# Fitting a minibinder to an acyl-CoA thioesterase

The surface this binder covered on its target, an acyl-CoA thioesterase from Burkholderiales, centred on a beta strand with backbone groups free to pair. Beside it lay an aromatic patch on one side and several loops on the other.

Target sequence: MQTAHTFRLPYKIHFSRCDPAGIIFYPQYFILFNDLVESWIDAILPGGYHGLVGERRIGMPTVHIESDFRAISRFGEQVWLELEVTRVGNRSLTLAWRCVGTDDVVRMSAVQTLVTTSLDTHKSIALPEDLRTAIG

Starting minibinder, 75 residues: SNDELLKRVTAESEDGKAKVVMEKFRSADTGKLFVVMVFLIPYDFDDEENDWDAHRDLERLFLEALENNYDDFFR

Every structure and binding outcome here came from computational prediction, not measurement.

At the start, the binder's third strand paired with target Ile65, Ser67 and Phe69. Its helix reached from target Pro61 and Leu119 to the patch formed by Phe25, Tyr26, Pro27 and Phe30. Each round made substitutions in the incumbent, the best binder so far, and was judged against it.

Round 1. Consider glycine in place of Phe34. Predicted affinity was about the same, and the starting design stayed. The ring had rested against target Arg70, whereas glycine only grazed target Phe69, and binder Leu40 picked up a contact with target His64. The ring appeared dispensable.

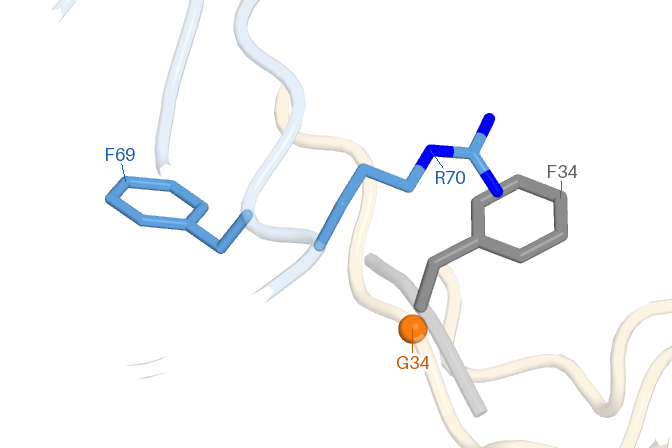
Glycine in place of Phe34, with the old side chain gray, the new residue orange, and target Phe69 and Arg70 blue. Dashes in these pictures mark polar contacts in a single prediction; some don't hold up in repeat predictions, and the text doesn't count them.

Round 2. Tyrosine in place of Asp46 was expected to lower affinity. This loop aspartate had no stable contact with the target, and the variant could not be placed reliably, so the contacts left the decline unexplained.

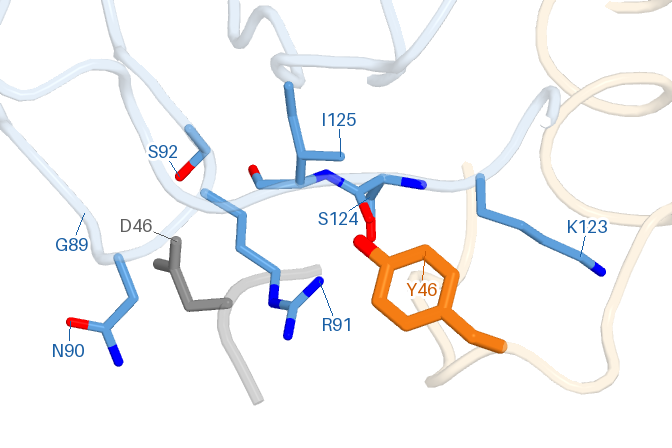
Tyrosine in place of Asp46, overlaid on the earlier pose near target Arg91, Ser92 and Ser124.

Round 3. With leucine in place of Glu59, predicted affinity went down. The glutamate, on the binder's helix, had only brushed target Asn34, yet the variant had no convincing binding position. A greasy side chain may have been unwelcome beside that polar neighbour.

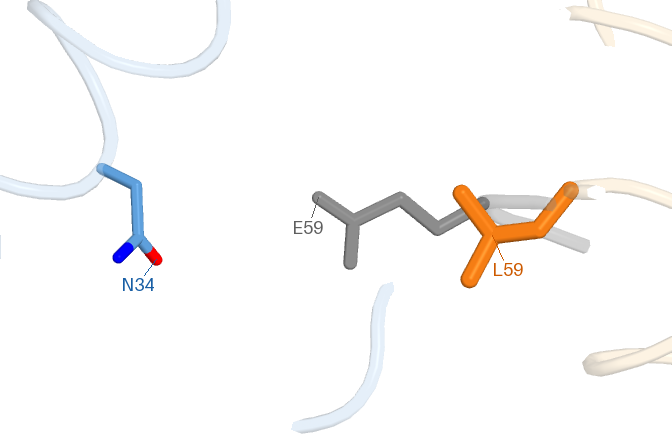
Leucine in place of Glu59, beside target Asn34.

Round 4. Introducing leucine in place of Asp46, glutamine in place of Trp52 and leucine in place of Glu67 lowered computed affinity. The tryptophan had lain against target Pro61, Thr117, Leu119 and His122, and the glutamate against target Phe25, while the aspartate had no steady partner. The variant's placement was uncertain, and no single substitution could be blamed.

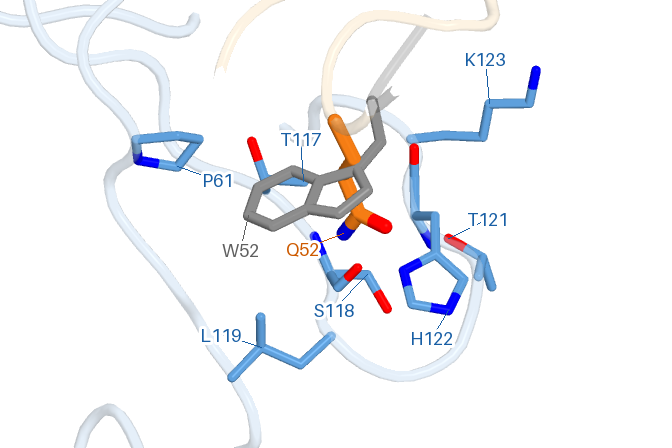
Glutamine in place of Trp52, overlaid on the earlier pose near target Pro61, Thr117, Leu119 and His122.

Round 5. With isoleucine in place of Phe39, glutamine in place of Asp51 and valine in place of Tyr70, the variant was predicted to bind more weakly than the incumbent. Binder Phe39 had met target Ile65, binder Tyr70 had covered target Phe25, Tyr26 and Pro27, and the aspartate had made no lasting contact. Lost aromatic packing was a possible cause, but no dependable complex emerged to show it.

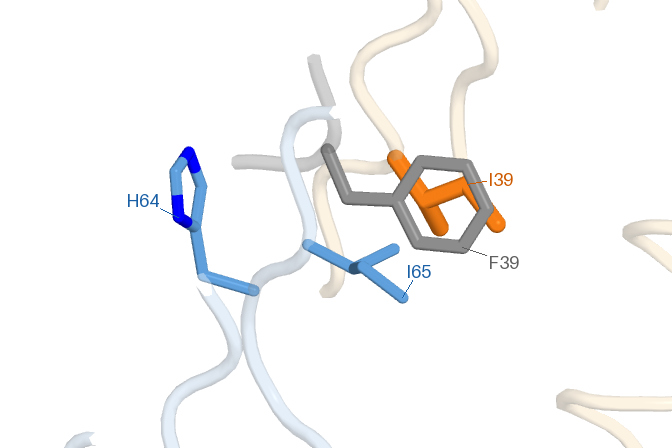
Isoleucine in place of Phe39, beside target His64 and Ile65.

Round 6. Consider tryptophan in place of Phe39. Modelled affinity was neither raised nor lowered, so the incumbent stayed. Tryptophan kept both the backbone hydrogen bond and the packing with target Ile65, and also reached target Thr62. The extra contact brought no evident benefit.

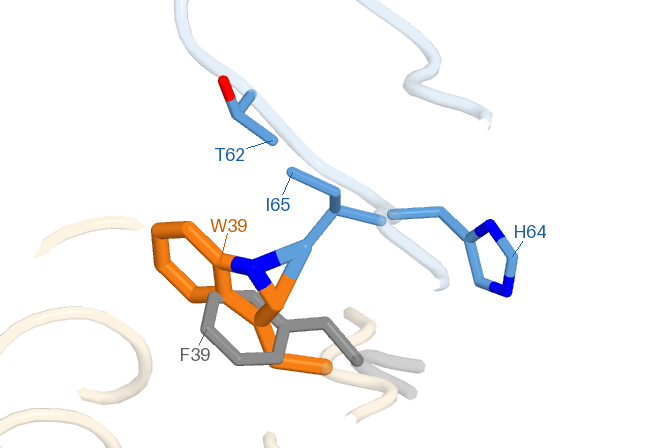
Tryptophan in place of Phe39, with target Thr62, His64 and Ile65.

Round 7. Alanine in place of Ile41, isoleucine in place of Glu49 and threonine in place of Phe62 were together expected to lower affinity. Binder Ile41 had touched target Val63, and binder Phe62 had bridged target Phe30 and Ile65; the glutamate had no regular partner. Shrinking two hydrophobic side chains plausibly hurt, though the variant's position was unresolved and the effects were inseparable.

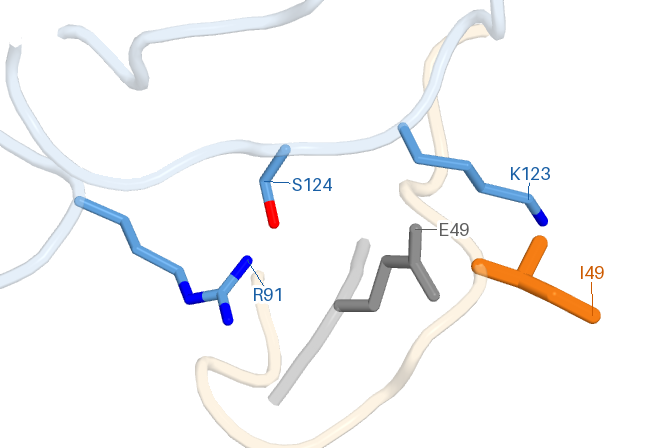
Isoleucine in place of Glu49, overlaid on the earlier pose near target Arg91, Lys123 and Ser124.

Round 8. With valine in place of Glu49, valine in place of His55 and leucine in place of Phe62, predicted affinity fell. This removed the histidine ring from target Pro61 and the phenyl ring from target Phe30 and Ile65. Valine also suits helices poorly, but without a trustworthy bound structure, neither packing nor helix stability could be singled out.

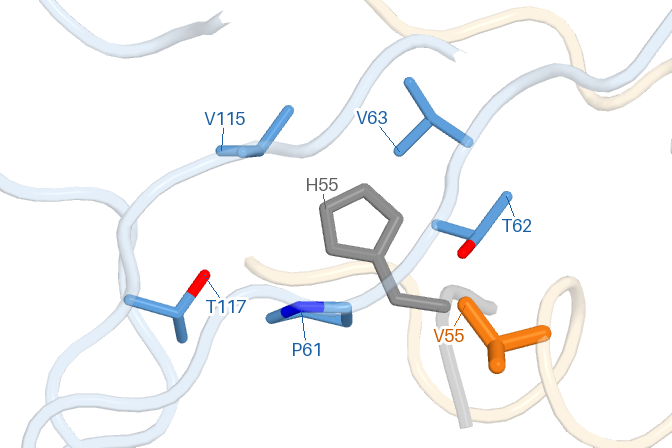
Valine in place of His55, near target Pro61, Thr62 and Val63.

Round 9. Introducing glycine in place of Phe39 greatly raised predicted affinity, and this variant became the incumbent. The backbone hydrogen bond to target Ile65 survived without the ring's packing. Elsewhere, binder Glu49 gained a salt bridge to target Lys123, and binder Val36 lost touch with target Glu66. Having no side chain may have let the binder settle differently, although tryptophan's neutral result argued against a simple penalty for size.

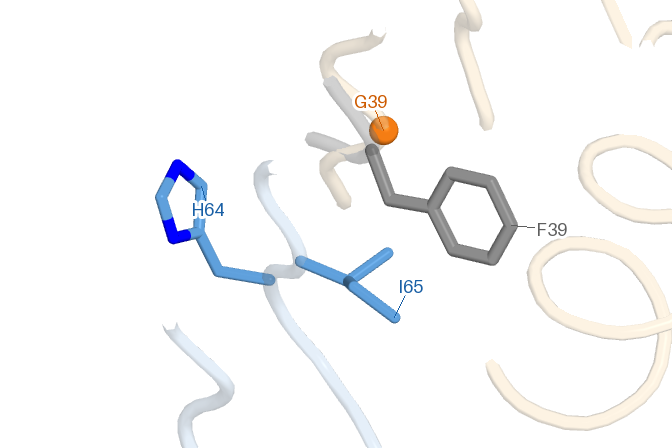
Glycine in place of Phe39, beside target His64 and Ile65.

Round 10. The variant with leucine in place of Asp46 was predicted to bind about as well as the incumbent, and was not kept. By now the aspartate was hydrogen bonded to target Arg91 and Ser92. Leucine leaned on that arginine instead, while binder His55 gained a hydrogen bond to the backbone of target Thr62, perhaps evening the trade.

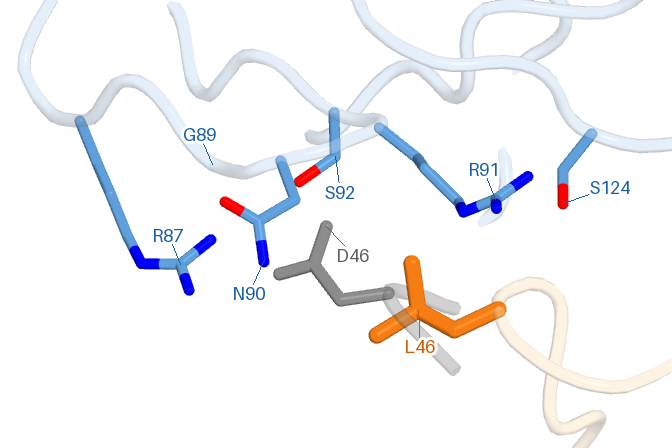
Leucine in place of Asp46, near target Asn90, Arg91 and Ser92.

Round 11. Consider tyrosine in place of Glu59. Computed affinity dropped, even though tyrosine made a hydrogen bond to target Asn34 where glutamate had merely skimmed target Thr62. Since leucine had also lost here, the glutamate may have contributed through its charge or its support of the helix, which direct contacts would not reveal.

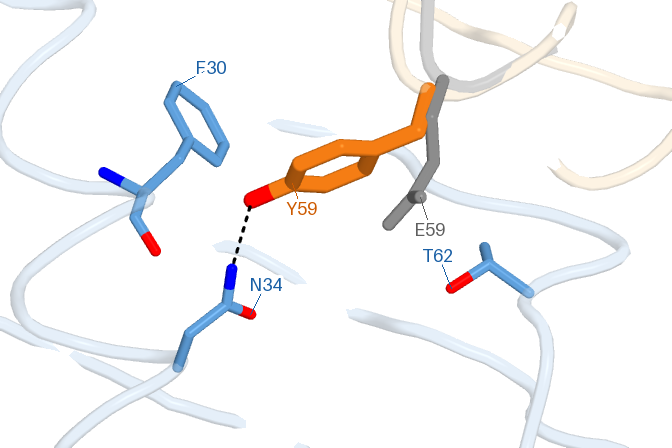
Tyrosine in place of Glu59, with target Phe30, Asn34 and Thr62.

Round 12. Tyrosine in place of Phe34, serine in place of Leu40 and glutamate in place of Phe45 were expected to raise affinity by a large margin, and all three were carried forward. Tyrosine kept the contact with target Arg70, while serine largely gave up leucine's packing on target His64. Position 45 left target Val63, Thr113 and Val115 for the loop at Gly89, where glutamate hydrogen bonded to the backbone of target Asn90 and Arg91, and to Ser92. A carboxylate suits such a cluster of donors. Binder Glu48 also gained backbone pairing with target Ser124, but the credit belonged to the substitutions as a set.

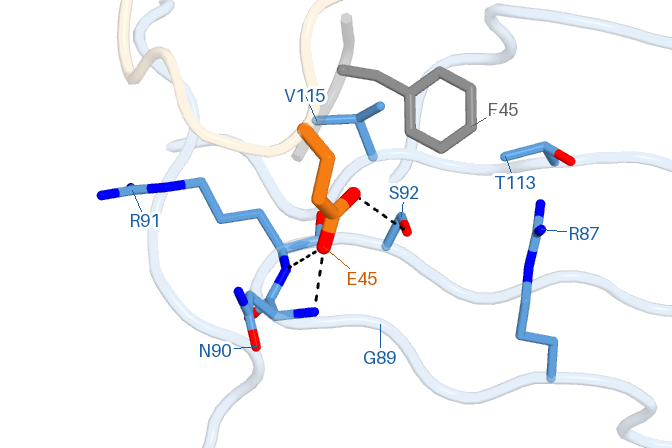
Glutamate in place of Phe45, near target Asn90, Arg91, Ser92 and Val115.

Round 13. With leucine in place of Glu49, glutamate in place of Leu63 and isoleucine in place of Glu67, predicted affinity held steady and the incumbent remained. Position 49 lost its salt bridge to target Lys123, position 63 left target Phe30, and position 67 kept only a light touch on target Pro27. None of those contacts seemed essential.

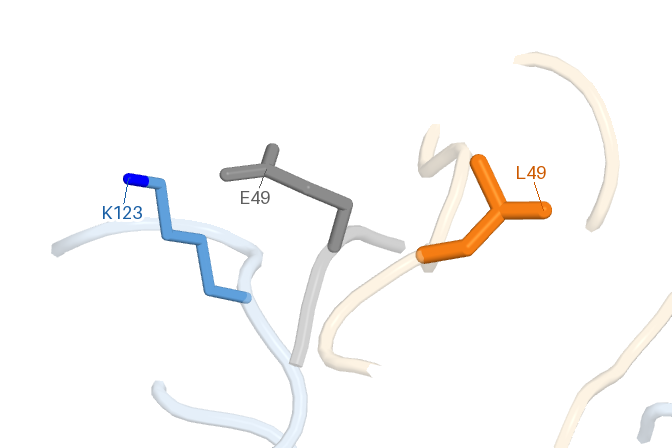
Leucine in place of Glu49, beside target Lys123.

Round 14. Introducing lysine in place of Leu58 sharply lowered modelled affinity. Leucine had nestled against target Thr62 and Val63, whereas lysine found no steady partner. Despite some new contacts elsewhere, binder Met37, Ile41 and Glu48 lost interactions with target Phe69, Val63 and Ser124, respectively. A charge in this largely nonpolar spot probably disturbed how the whole binder sat.

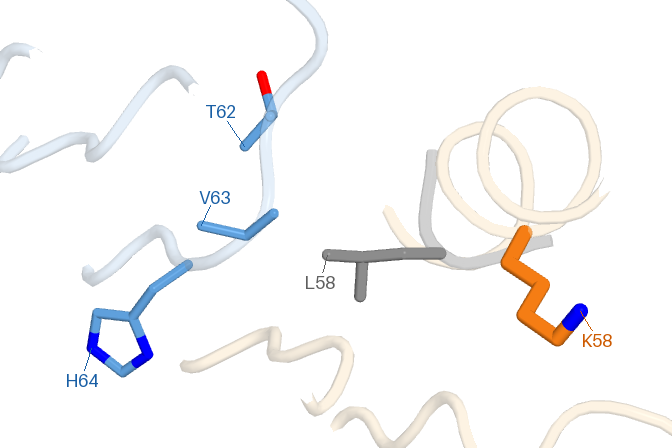
Lysine in place of Leu58, with target Thr62, Val63 and His64.

Round 15. The variant with aspartate in place of Glu48 was predicted to bind much like the incumbent, which stayed. The shorter side chain no longer lay against target Arg91, but the backbone hydrogen bonds to target Ser124 persisted.

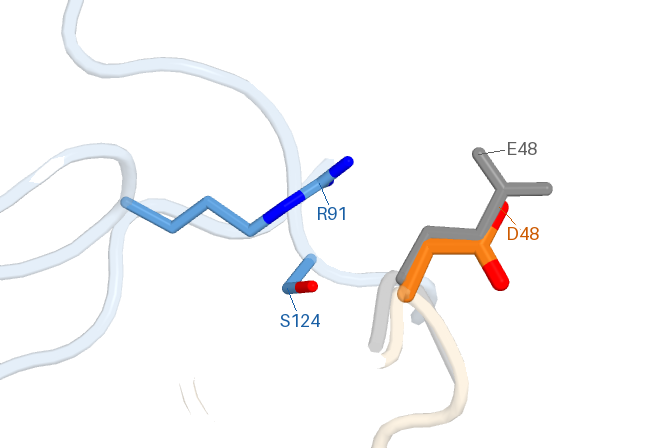
Aspartate in place of Glu48, with target Arg91 and Ser124.

Round 16. Consider phenylalanine in place of Glu45. This reversal left predicted affinity about level, and glutamate was retained. The ring exchanged the loop hydrogen bonds for packing against target Val63, Ser92 and Thr113, while binder Tyr43 gained a hydrogen bond to target Ser124. Either chemistry served, suggesting that the gain in round 12 did not depend on glutamate and owed something to position 34, position 40 or both.

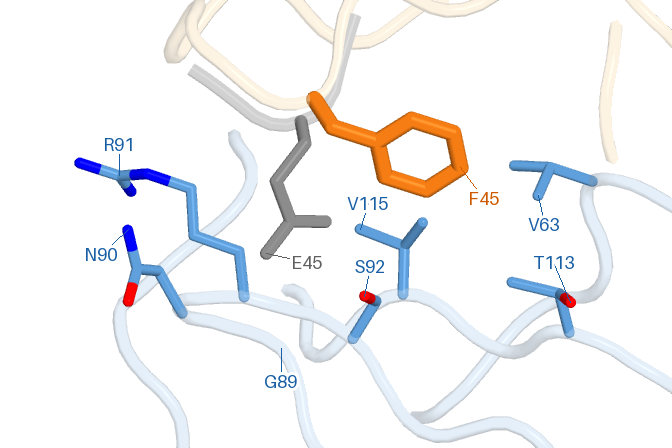
Phenylalanine in place of Glu45, near target Val63, Ser92 and Thr113.

Round 17. Isoleucine in place of Glu48 was expected to leave affinity intact, and was not adopted. Contact with target Arg91 disappeared, but the main chain still paired with target Ser124. As with aspartate, side-chain identity seemed to matter little here.

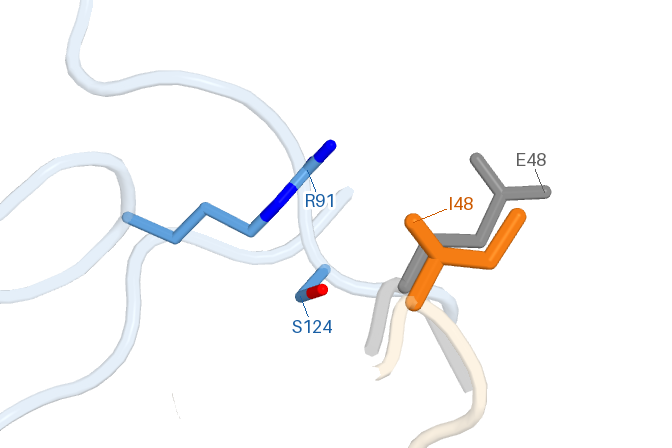
Isoleucine in place of Glu48, with target Arg91 and Ser124.

Round 18. With threonine in place of Trp52, computed affinity hardly moved, and the incumbent stood. Tryptophan had spread across target Pro61, Thr117, Leu119 and His122, while threonine met only target Val115. Binder Glu48 and Asn50 also lost hydrogen bonds to the target. The contacts did not explain why these losses were tolerated.

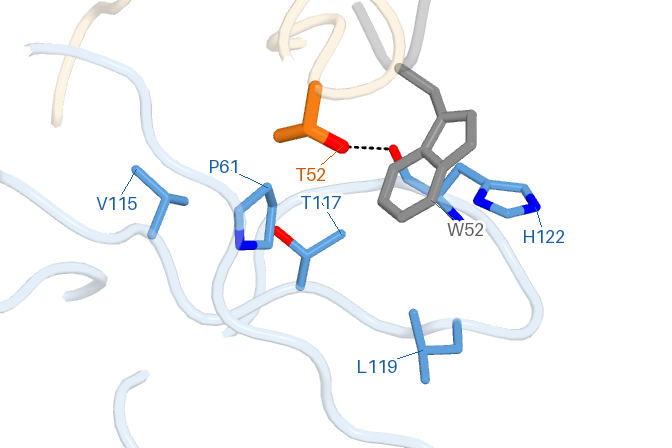
Threonine in place of Trp52, near target Pro61, Val115, Thr117 and His122.

Round 19. Introducing phenylalanine in place of Asn50 raised predicted affinity and gave a new incumbent. Asparagine had hydrogen bonded to target Thr117 and rested against Lys123 and Ser124. The ring instead covered target Pro61, Val63, Val115 and Thr117, and binder Trp52 gained a hydrogen bond to the backbone of target His122. Burying this mostly hydrophobic patch likely outweighed the lost polar contact.

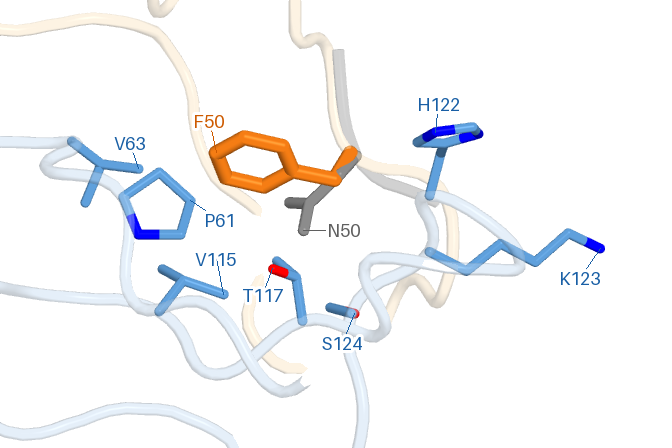
Phenylalanine in place of Asn50, near target Pro61, Val63, Val115 and Thr117.

The round 19 design was the best overall, predicted to bind far better than the start. It carried Tyr34, Gly39, Ser40, Glu45 and Phe50, and its interface was modelled with confidence.

Final sequence: SNDELLKRVTAESEDGKAKVVMEKFRSADTGKLYVVMVGSIPYDEDDEEFDWDAHRDLERLFLEALENNYDDFFR

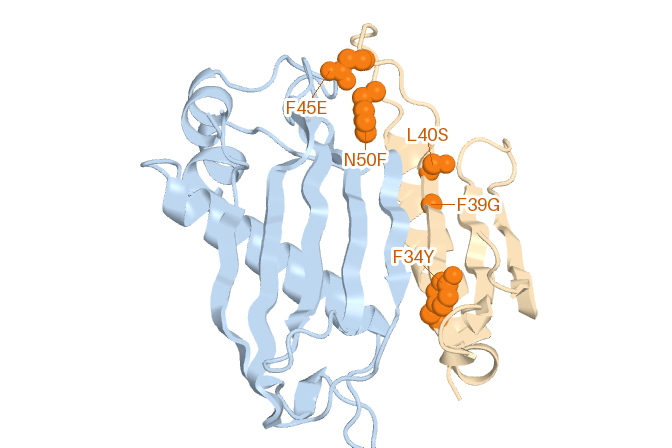
The final complex, with the target pale blue, the binder pale orange and side chains that differ from the start as orange spheres.

Against this target, the predictions favored a binder strand whose positions 35, 37, 39 and 41 paired through the backbone with target Phe69, Ser67, Ile65 and Val63. Glycine was the best residue tried at 39, while Tyr34 and Ser40 were supported only as part of a group. The predictions also favored hydrophobic cover around target Val63, with an aromatic ring at binder position 50 and leucine at 58. Binder Phe62, Leu66, Tyr70 and Phe74 covered the target's aromatic patch with large side chains, though none was tested alone.

Binder positions 45, 48 and 52 accepted quite different side chains in single substitutions. The changes to avoid, by these predictions, were lysine at 58 above all, leucine or tyrosine in place of Glu59, tyrosine at 46, and combinations that shrank Phe62 or Tyr70.